Mutations in a nanobody designed against a Pam3 gp18-like plug protein

The target was a cyanophage baseplate Pam3 plug gp18 domain-containing protein from Pseudomonadota.

Target sequence: MHLIPVDSAPYQEMTIAFKAHALRLTLRYNSLADYWALDVFDLKRERYTAQGQPLIVGTPILWRRPIDYCFILTDENGIGLDPVGGEDLGQRCLLYIADKAQITALV

Starting nanobody (VHH), numbered sequentially along the chain: EVQLVESGGGVVQPGRSLRLSCAASGFTISIGSASWVRQAPGKGLEWIGDIYNDGSTDYNPSLKSLVTISRDDSTNTLYLQMNSLRAEDTAIYYCAKLLLLRGRFTVLWGKGTLVTVSS

Computed backbone of the complex, before any changes:
Amino acid sequence: MHLIPVDSAPYQEMTIAFKAHALRLTLRYNSLADYWALDVFDLKRERYTAQGQPLIVGTPILWRRPIDYCFILTDENGIGLDPVGGEDLGQRCLLYIADKAQITALV
Amino acid sequence: EVQLVESGGGVVQPGRSLRLSCAASGFTISIGSASWVRQAPGKGLEWIGDIYNDGSTDYNPSLKSLVTISRDDSTNTLYLQMNSLRAEDTAIYYCAKLLLLRGRFTVLWGKGTLVTVSS
């Protein structure tokens, strides 16, 4: 799995390579609803894998999609809360991309 | 208590090889995935590679020809073999492990081991 270098900026966009995938990630903080949303655009297939996906801690993100990867958002302080505004994203909450097969071995 | 401890870092001359170790305790290193990651001075984290439960590996394309990840299940230890070391390979080297703890996925990091490549 890879650590994705996110920070606390309320809008972030980056391109990552993972295995055979080239993905454009967009992260947006919704200050009205106090949550972070993830868009995943597959550059090779030229379409979105996900739009507006809430970032949640501890449970694989995009697990039910027909793709071989997922995202893991960790909680470095152990308080059990999804990231909100301030410095949560990129500090208390770290974002990873992982192969689903590796996670299946843990379940 | 779960723990990862890296060792084998130190000062080496350019062109030499070095093998780093990562000893796991409190869990089985071979279940799920494990990673090697490094951080050069003043730089961000750089992924080196993963080893999976079936022993297969996946590497950062820029490092693939220089590194090999292996695992010894009998000693619960992860290894990073590095060859033809260069000054730009100077970094703190970490192992990291994806775990399922109390129904939540988490990533355990070691403290790191410093490798300095200097002539």
């Amino acid at each position: 799995m890879h650590l994705i270098p996110v920070d606390s900026a309320p809008y972030q966009e980056m391109t990552i390579a993972f295995k055979a995938h080239a993905l454009r990630l967009t992260l947006r903080y919704n200050s009205l609803a106090d949550y972070w949303a993830l868009d995943v655009f597959d550059l090779k297939r030229e379409r979105y894998t996900a739009q507006g996906q809430p970032l949640i801690v501890g449970t694989p993100i995009l697990w039910r999609r027909p793709i071989d990867y997922c995202f893991i958002l960790t909680d470095e302080n152990g308080i059990g809360l999804d990231p909100v505004g301030g410095e949560d994203l990129g500090q208390r909450c770290l974002l990873y991309i992982a192969d689903k097969a590796q996670i299946t071995a843990l379940v | 208590e779960v723990q990862l401890v890296e060792s084998g870092g130190g000062v080496v001359q350019p062109g030499r090889s070095l093998r780093l170790s990562c000893a796991a305790s409190g869990f089985t290193i071979s279940i799920g995935s494990a990673s090697w990651v490094r951080q050069a001075p003043g730089k961000g984290l750089e992924w080196i590679g993963d080893i999976y439960n079936d022993g297969s590996t996946d590497y950062n394309p820029s490092l693939k020809s220089l590194v090999t990840i292996s695992r010894d299940d009998s000693t619960n230890t992860l290894y990073l073999q590095m060859n033809s070391l260069r000054a730009e390979d100077t970094a703190i080297y970490y192992c990291a492990k994806l775990l399922l703890l109390r129904g939540r996925f988490t990533v355990l990091w070691g403290k790191g081991t410093l490798v300095t490549v200097s002539s």

All structures and binding effects were model predictions, and experiments might show otherwise.

Round 1. After mutation of Gly32 to Val and Leu100 to Met, the binder was predicted to hold the target more loosely than the starting design did. In CDR1, Val32 rested against target Leu106, which glycine had only grazed. In CDR3, however, Leu100 had packed against that same leucine, and Met100 found no stable partner. Binder Trp109 also lost its packing with target Tyr96. The parent sequence was retained.

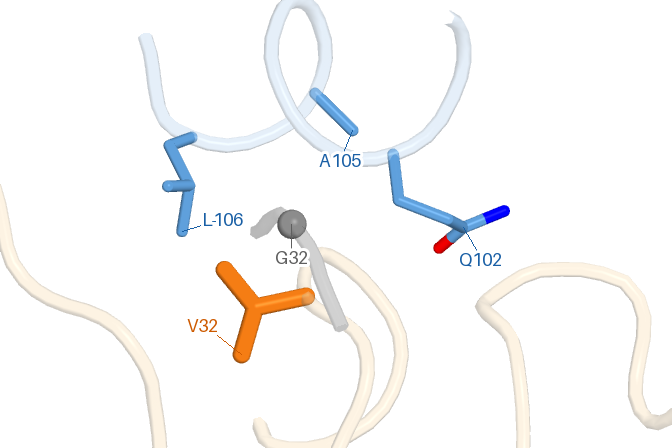
Gly32 to Val beside target Gln102, Ala105 and Leu106, with the old side chain gray, the new one orange and target residues blue. In every panel, a dashed line is a polar contact in that particular model; the description keeps to bonds found in a majority of the models.

Round 2. With Ser33 to Asn, Thr106 to Ser and Val107 to Ile, predicted engagement of the target waned sharply. Binder Ser33 had lain against target Gln102, and binder Val107 against target Met1, Thr74 and Tyr96. Larger side chains may have crowded these sites, but the variant could not be placed reliably, and it was discarded.

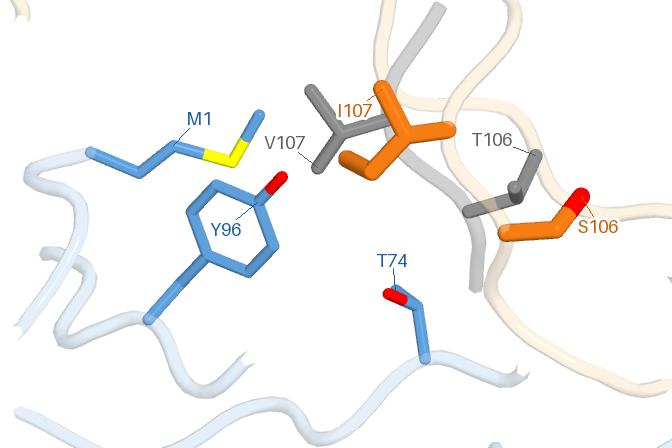
Val107 to Ile and Thr106 to Ser, with target Met1, Thr74 and Tyr96.

Round 3. The combination of Asp50 to Ser, Phe105 to His and Val107 to Leu was, by prediction, probably a much worse binder. In the parent sequence, Asp50 of CDR2 hydrogen-bonded to the backbone of target Met1, while Phe105 of CDR3 covered a nonpolar patch comprising target Pro60, Ile72, Ile103 and Leu106. Disturbing either could have been costly, although no dependable complex emerged to show which. The mutations were dropped.

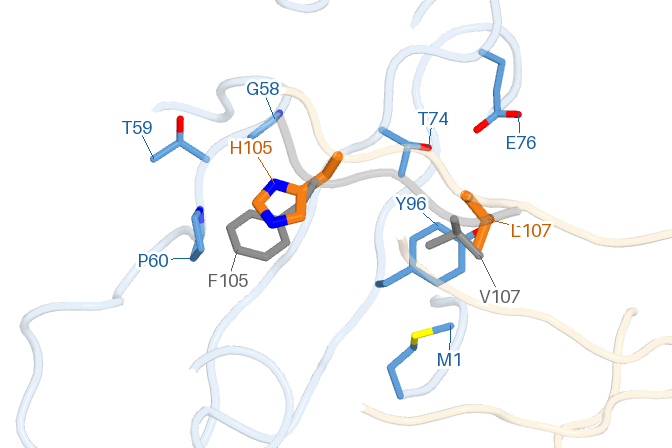
Phe105 to His and Val107 to Leu, overlaid on the parent pose near target Met1, Pro60, Thr74 and Tyr96.

Round 4. In the Asn53 to Gln variant, the modelled interaction with the target was strengthened. This CDR2 residue only brushed target Ala105 before and after, so its own contacts did not explain the gain. Neighboring Tyr52 acquired a hydrogen bond to target Lys19, suggesting an indirect effect on the loop. The variant became the parent sequence.

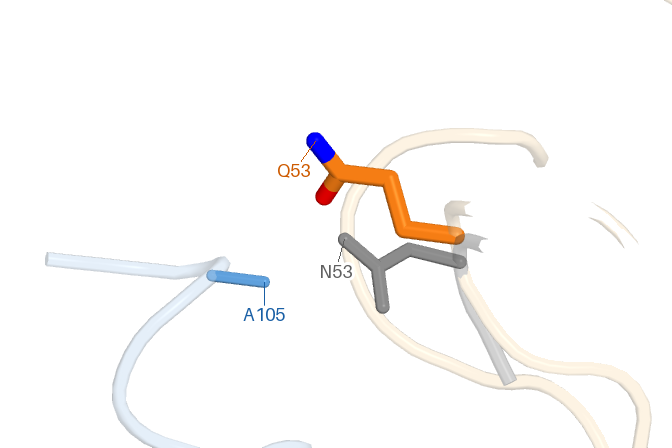
Asn53 to Gln, with target Ala105.

Round 5. After Ser35 to Ile and Leu99 to Arg, the binder was expected to grip the target more tightly than the parent sequence did. Ile35 gave target Met1 a hydrophobic packing partner where serine had scarcely reached, while binder position 99 stayed at the margin of target Leu106. Binder Ser33 and Trp47 gained hydrogen bonds to the Met1 backbone, and binder Asp58 gained one to target His2, although the bond to target Lys19 disappeared. Closer enclosure of the target's N-terminus was a plausible explanation, but neither mutation was tested alone. Both were carried forward.

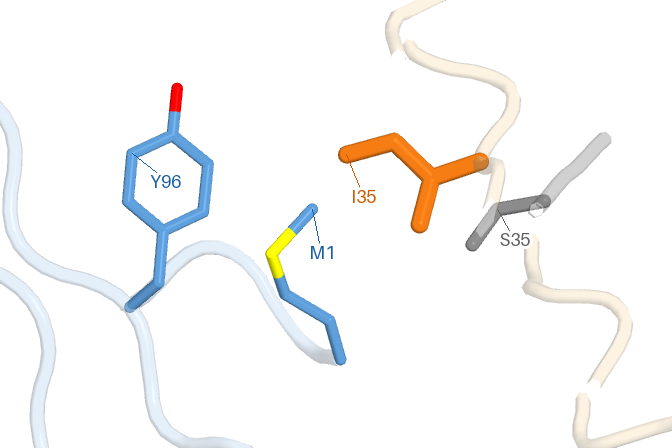
Ser35 to Ile, with target Met1 and Tyr96.

Round 6. Computed engagement of the target by the Leu98 to Gly variant persisted essentially unchanged. Removing this CDR3 side chain gave up packing with target Met1, Ile103 and Leu106, and binder Ser33 lost its hydrogen bond to Met1. Those contacts apparently brought little net benefit. The parent sequence kept Leu98.

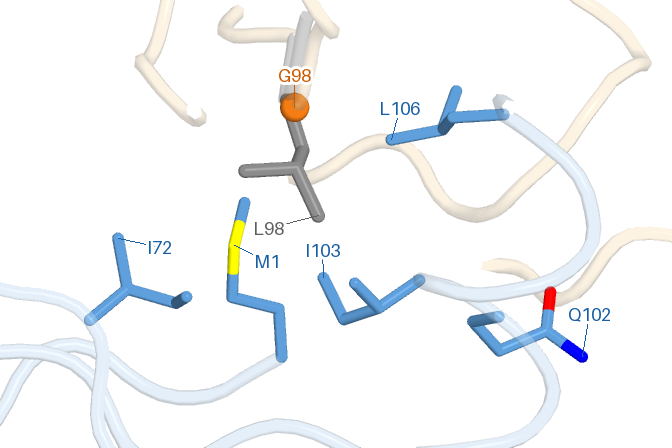
Leu98 to Gly, with target Met1, Ile103 and Leu106.

Round 7. Ser33 to Tyr with Phe105 to Gln probably made a far poorer binder, according to the prediction. Tyrosine placed a bulky ring where serine had bonded to the backbone of target Met1, and glutamine presented an amide to the nonpolar patch around target Ile72. Either might have fitted badly, but no credible binding geometry was obtained, and neither was kept.

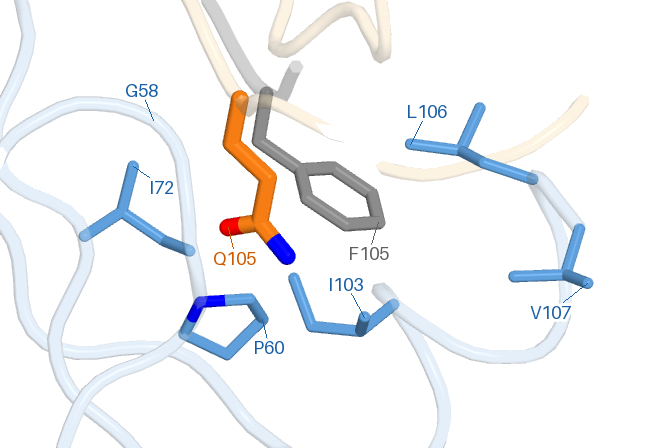
Phe105 to Gln, overlaid on the parent pose near target Pro60, Ile72, Ile103 and Leu106.

Round 8. In the variant combining Leu98 to Gly, Phe105 to Ser and Thr106 to Ser, the predicted interaction was strengthened. Ser105 preserved a main-chain hydrogen bond with target Gly58 and packing with target Pro60 and Ile72, but released target Ile103 and Leu106. Gly98 and Ser106 made only light contacts. Binder Leu100 left target Leu106 and Val107, while in CDR1, Phe27 now met target Leu106, Ile31 met target Thr104, and Ser33 exchanged its bond to target Met1 for a main-chain bond with target Gln102. Removing bulk from CDR3 may have let the target's C-terminal segment settle against CDR1. All three mutations entered the parent sequence.

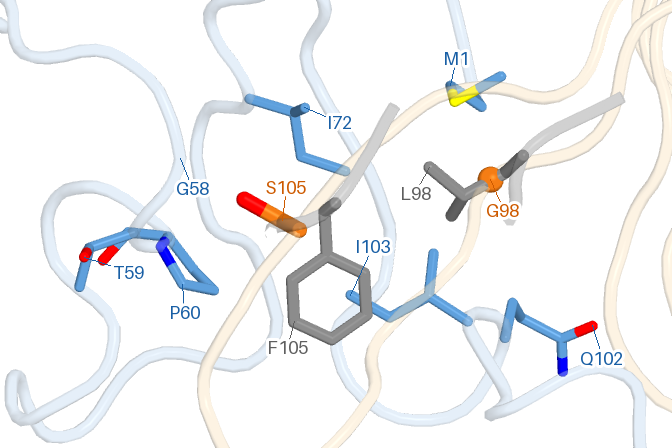
Phe105 to Ser and Leu98 to Gly, with target Met1, Gly58, Pro60, Ile72 and Ile103.

Round 9. After Leu100 to His and Ser106 to Phe, the binder's predicted hold was much looser than that of the parent sequence. Leu100 had nestled against target Pro60, Trp63 and Ile103, with its backbone bonded to target Thr104 and Ala105. Polar histidine may have suited that site poorly, or phenylalanine may have crowded target Ile72 and Thr74. The variant gave no trustworthy complex and was set aside.

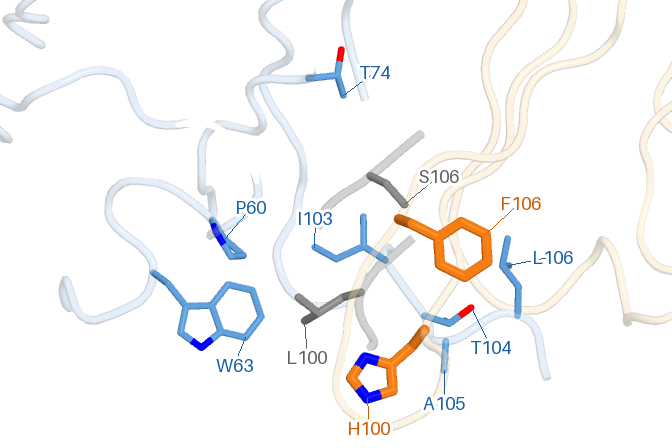
Leu100 to His and Ser106 to Phe, overlaid on the parent pose near target Pro60, Trp63, Thr74 and Ile103.

Round 10. With Gln53 to Ser, Lys97 to Ile and Gly103 to Tyr, modelled engagement waned markedly. Ser53 added a hydrogen bond to target Gln102, and Tyr103 reached target Trp63. However, binder positions 97 and 108 both stopped packing against target Leu106, binder Arg99 lost its bond to the backbone of target Ala105, and binder Trp109 lost packing with target Tyr96. These losses seemingly outweighed the additions, and the parent sequence stood.

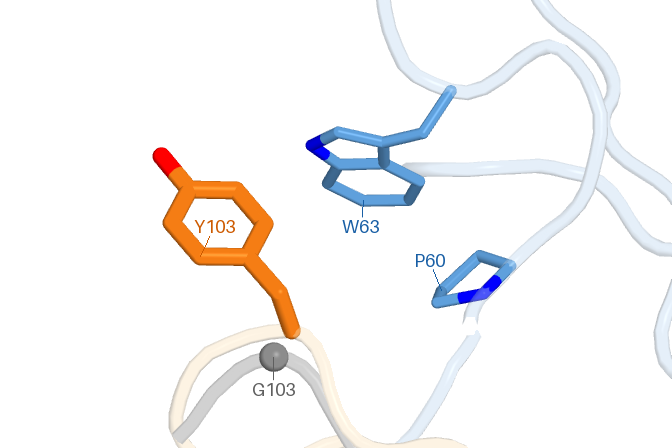
Gly103 to Tyr, with target Pro60 and Trp63.

Round 11. Asp50 to Met with Leu100 to Met yielded what was probably a much weaker binder, as computed. Methionine could not reproduce the aspartate's hydrogen bond to target Met1, and its flexible chain may have fitted the site beside target Trp63 less well than branched leucine. With no reliable placement of the variant, the cause remained uncertain. Both mutations were rejected.

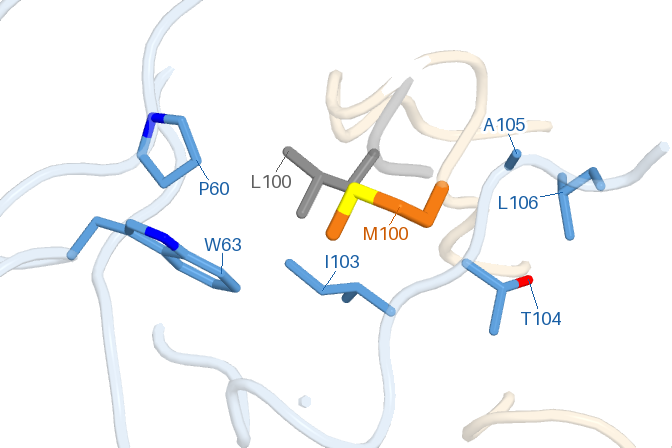
Leu100 to Met, overlaid on the parent pose near target Pro60, Trp63 and Ile103.

Round 12. In the variant carrying Phe27 to Trp, Tyr52 to Phe and Leu100 to Thr, the predicted interaction was greatly weakened. Trp27 still met target Leu106, but Phe52 no longer lay against target Lys19. The shorter Thr100 lost leucine's packing, and its backbone bonded to target Ile103 instead of Thr104 and Ala105. Binder Ile31, Arg99 and Leu108 also lost contacts with the target's C-terminal segment, suggesting that it had shifted. The variant was not pursued.

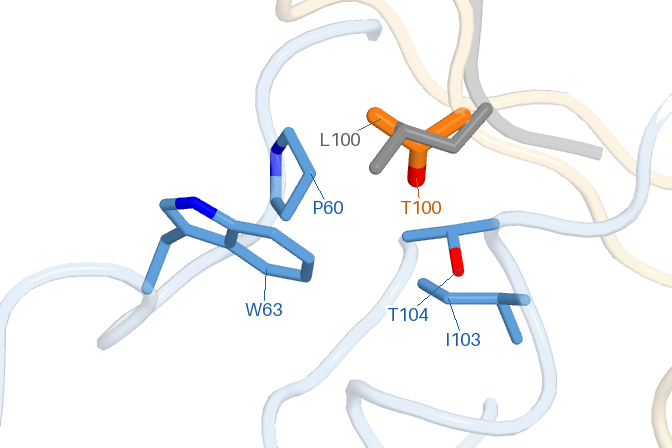
Leu100 to Thr, with target Pro60, Trp63, Ile103 and Thr104.

Round 13. After Leu100 to Gln and Arg104 to Asn, the binder was predicted to hold on far more loosely than the parent sequence, which was retained. Gln100 kept contact with target Trp63 and Thr104 but lost packing with target Pro60 and Ile103, and neither it nor binder Arg99 remained bonded to target Ala105. Binder position 104 stayed peripheral. A polar amide in a hydrophobic site was a likely, though unisolated, cause.

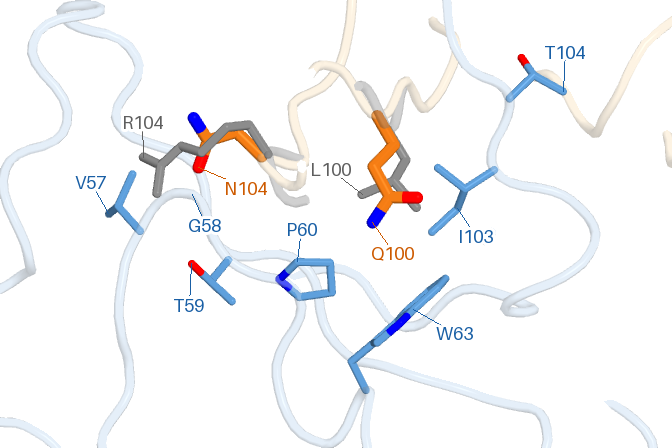
Leu100 to Gln and Arg104 to Asn, with target Gly58, Pro60, Trp63 and Ile103.

Round 14. With Asp50 to Lys and Leu100 to Tyr, expected engagement fell steeply. Lysine replaced a hydrogen-bond acceptor with a positive charge beside the target's N-terminus, and tyrosine may have been too large for the site formed by target Pro60, Trp63 and Ile103. The complex was too uncertain to confirm either explanation, and the variant was discarded.

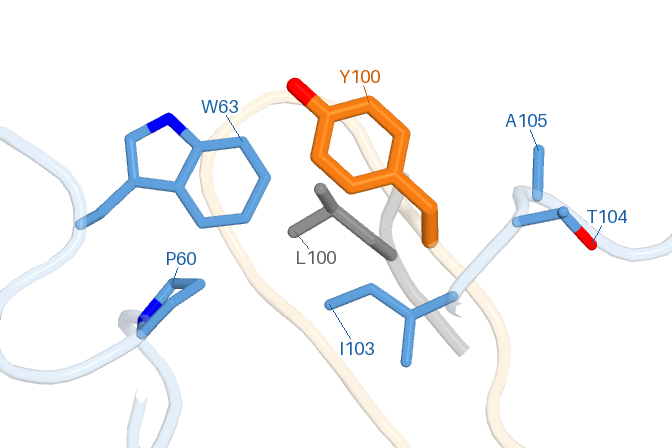
Leu100 to Tyr, overlaid on the parent pose near target Pro60, Trp63 and Ile103.

Round 15. Gly103 to Asn was, by prediction, probably a change for the worse. Asparagine added only a glancing contact with target Trp63, while binder Arg99 lost its bond to target Ala105, as it had in the variant containing Tyr103. Glycine may have permitted a CDR3 shape that supported this bond, and it stayed in the parent sequence.

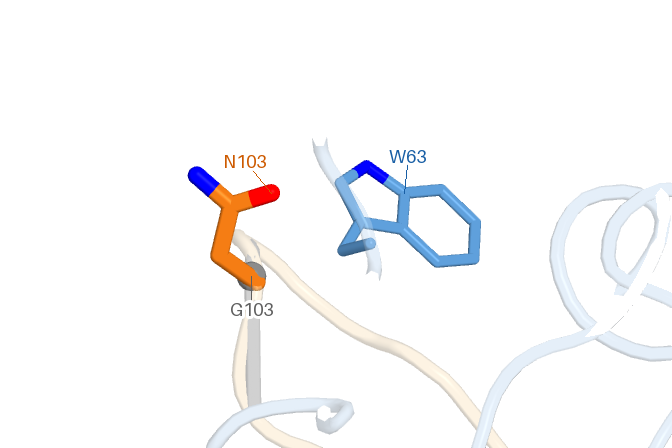
Gly103 to Asn, with target Trp63.

Round 16. In the Ser105 to Phe variant, the modelled interaction was severely weakened. The restored ring packed against target Met1, Ile72, Ile103 and Leu106, but the contacts gained by binder Phe27, Ile31 and Ser33 in round 8 all vanished. This single reversion isolated the value of Ser105 in this background and suggested that phenylalanine kept the target's C-terminal segment away from CDR1. Serine was retained.

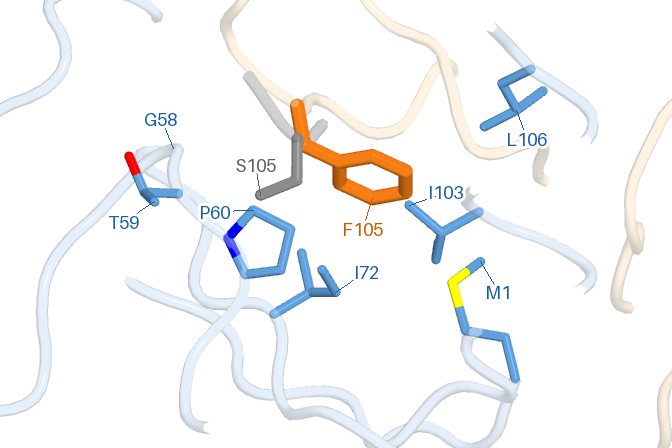
Ser105 to Phe, with target Met1, Gly58, Ile72, Ile103 and Leu106.

The best design was that of round 8, predicted to bind far better than the starting nanobody. It carried Ser35 to Ile, Asn53 to Gln, Leu98 to Gly, Leu99 to Arg, Phe105 to Ser and Thr106 to Ser.

Final sequence: EVQLVESGGGVVQPGRSLRLSCAASGFTISIGSAIWVRQAPGKGLEWIGDIYQDGSTDYNPSLKSLVTISRDDSTNTLYLQMNSLRAEDTAIYYCAKGRLLRGRSSVLWGKGTLVTVSS

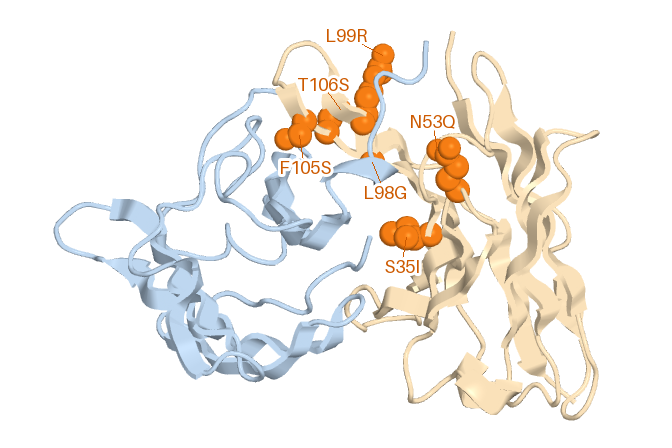
The final complex, with the target pale blue, the binder pale orange and side chains differing from the start as orange spheres.

Overall, the predictions favored a binder that held both ends of the target chain. At the N-terminal Met1 and His2, this meant hydrophobic packing from binder Ile35 and Trp47 and hydrogen bonds from Trp47, Asp50 and Asp58, with binder Val107 and Trp109 covering nearby target Tyr96. At the C-terminal end, binder Phe27, Lys97, Arg99 and Leu108 surrounded target Leu106 with aromatic and aliphatic surface, while binder Ser33, Tyr52 and Gln53 engaged target Gln102.

Within CDR3, the predictions favored leucine at 100 against target Pro60, Trp63 and Ile103, glycine at 103 and a small serine at 105. They disfavored every variant that replaced binder Asp50 or Leu100, although those replacements always came with other mutations. They also disfavored bulky CDR3 side chains that gained local packing at the expense of the wider hold on the target's C-terminal segment.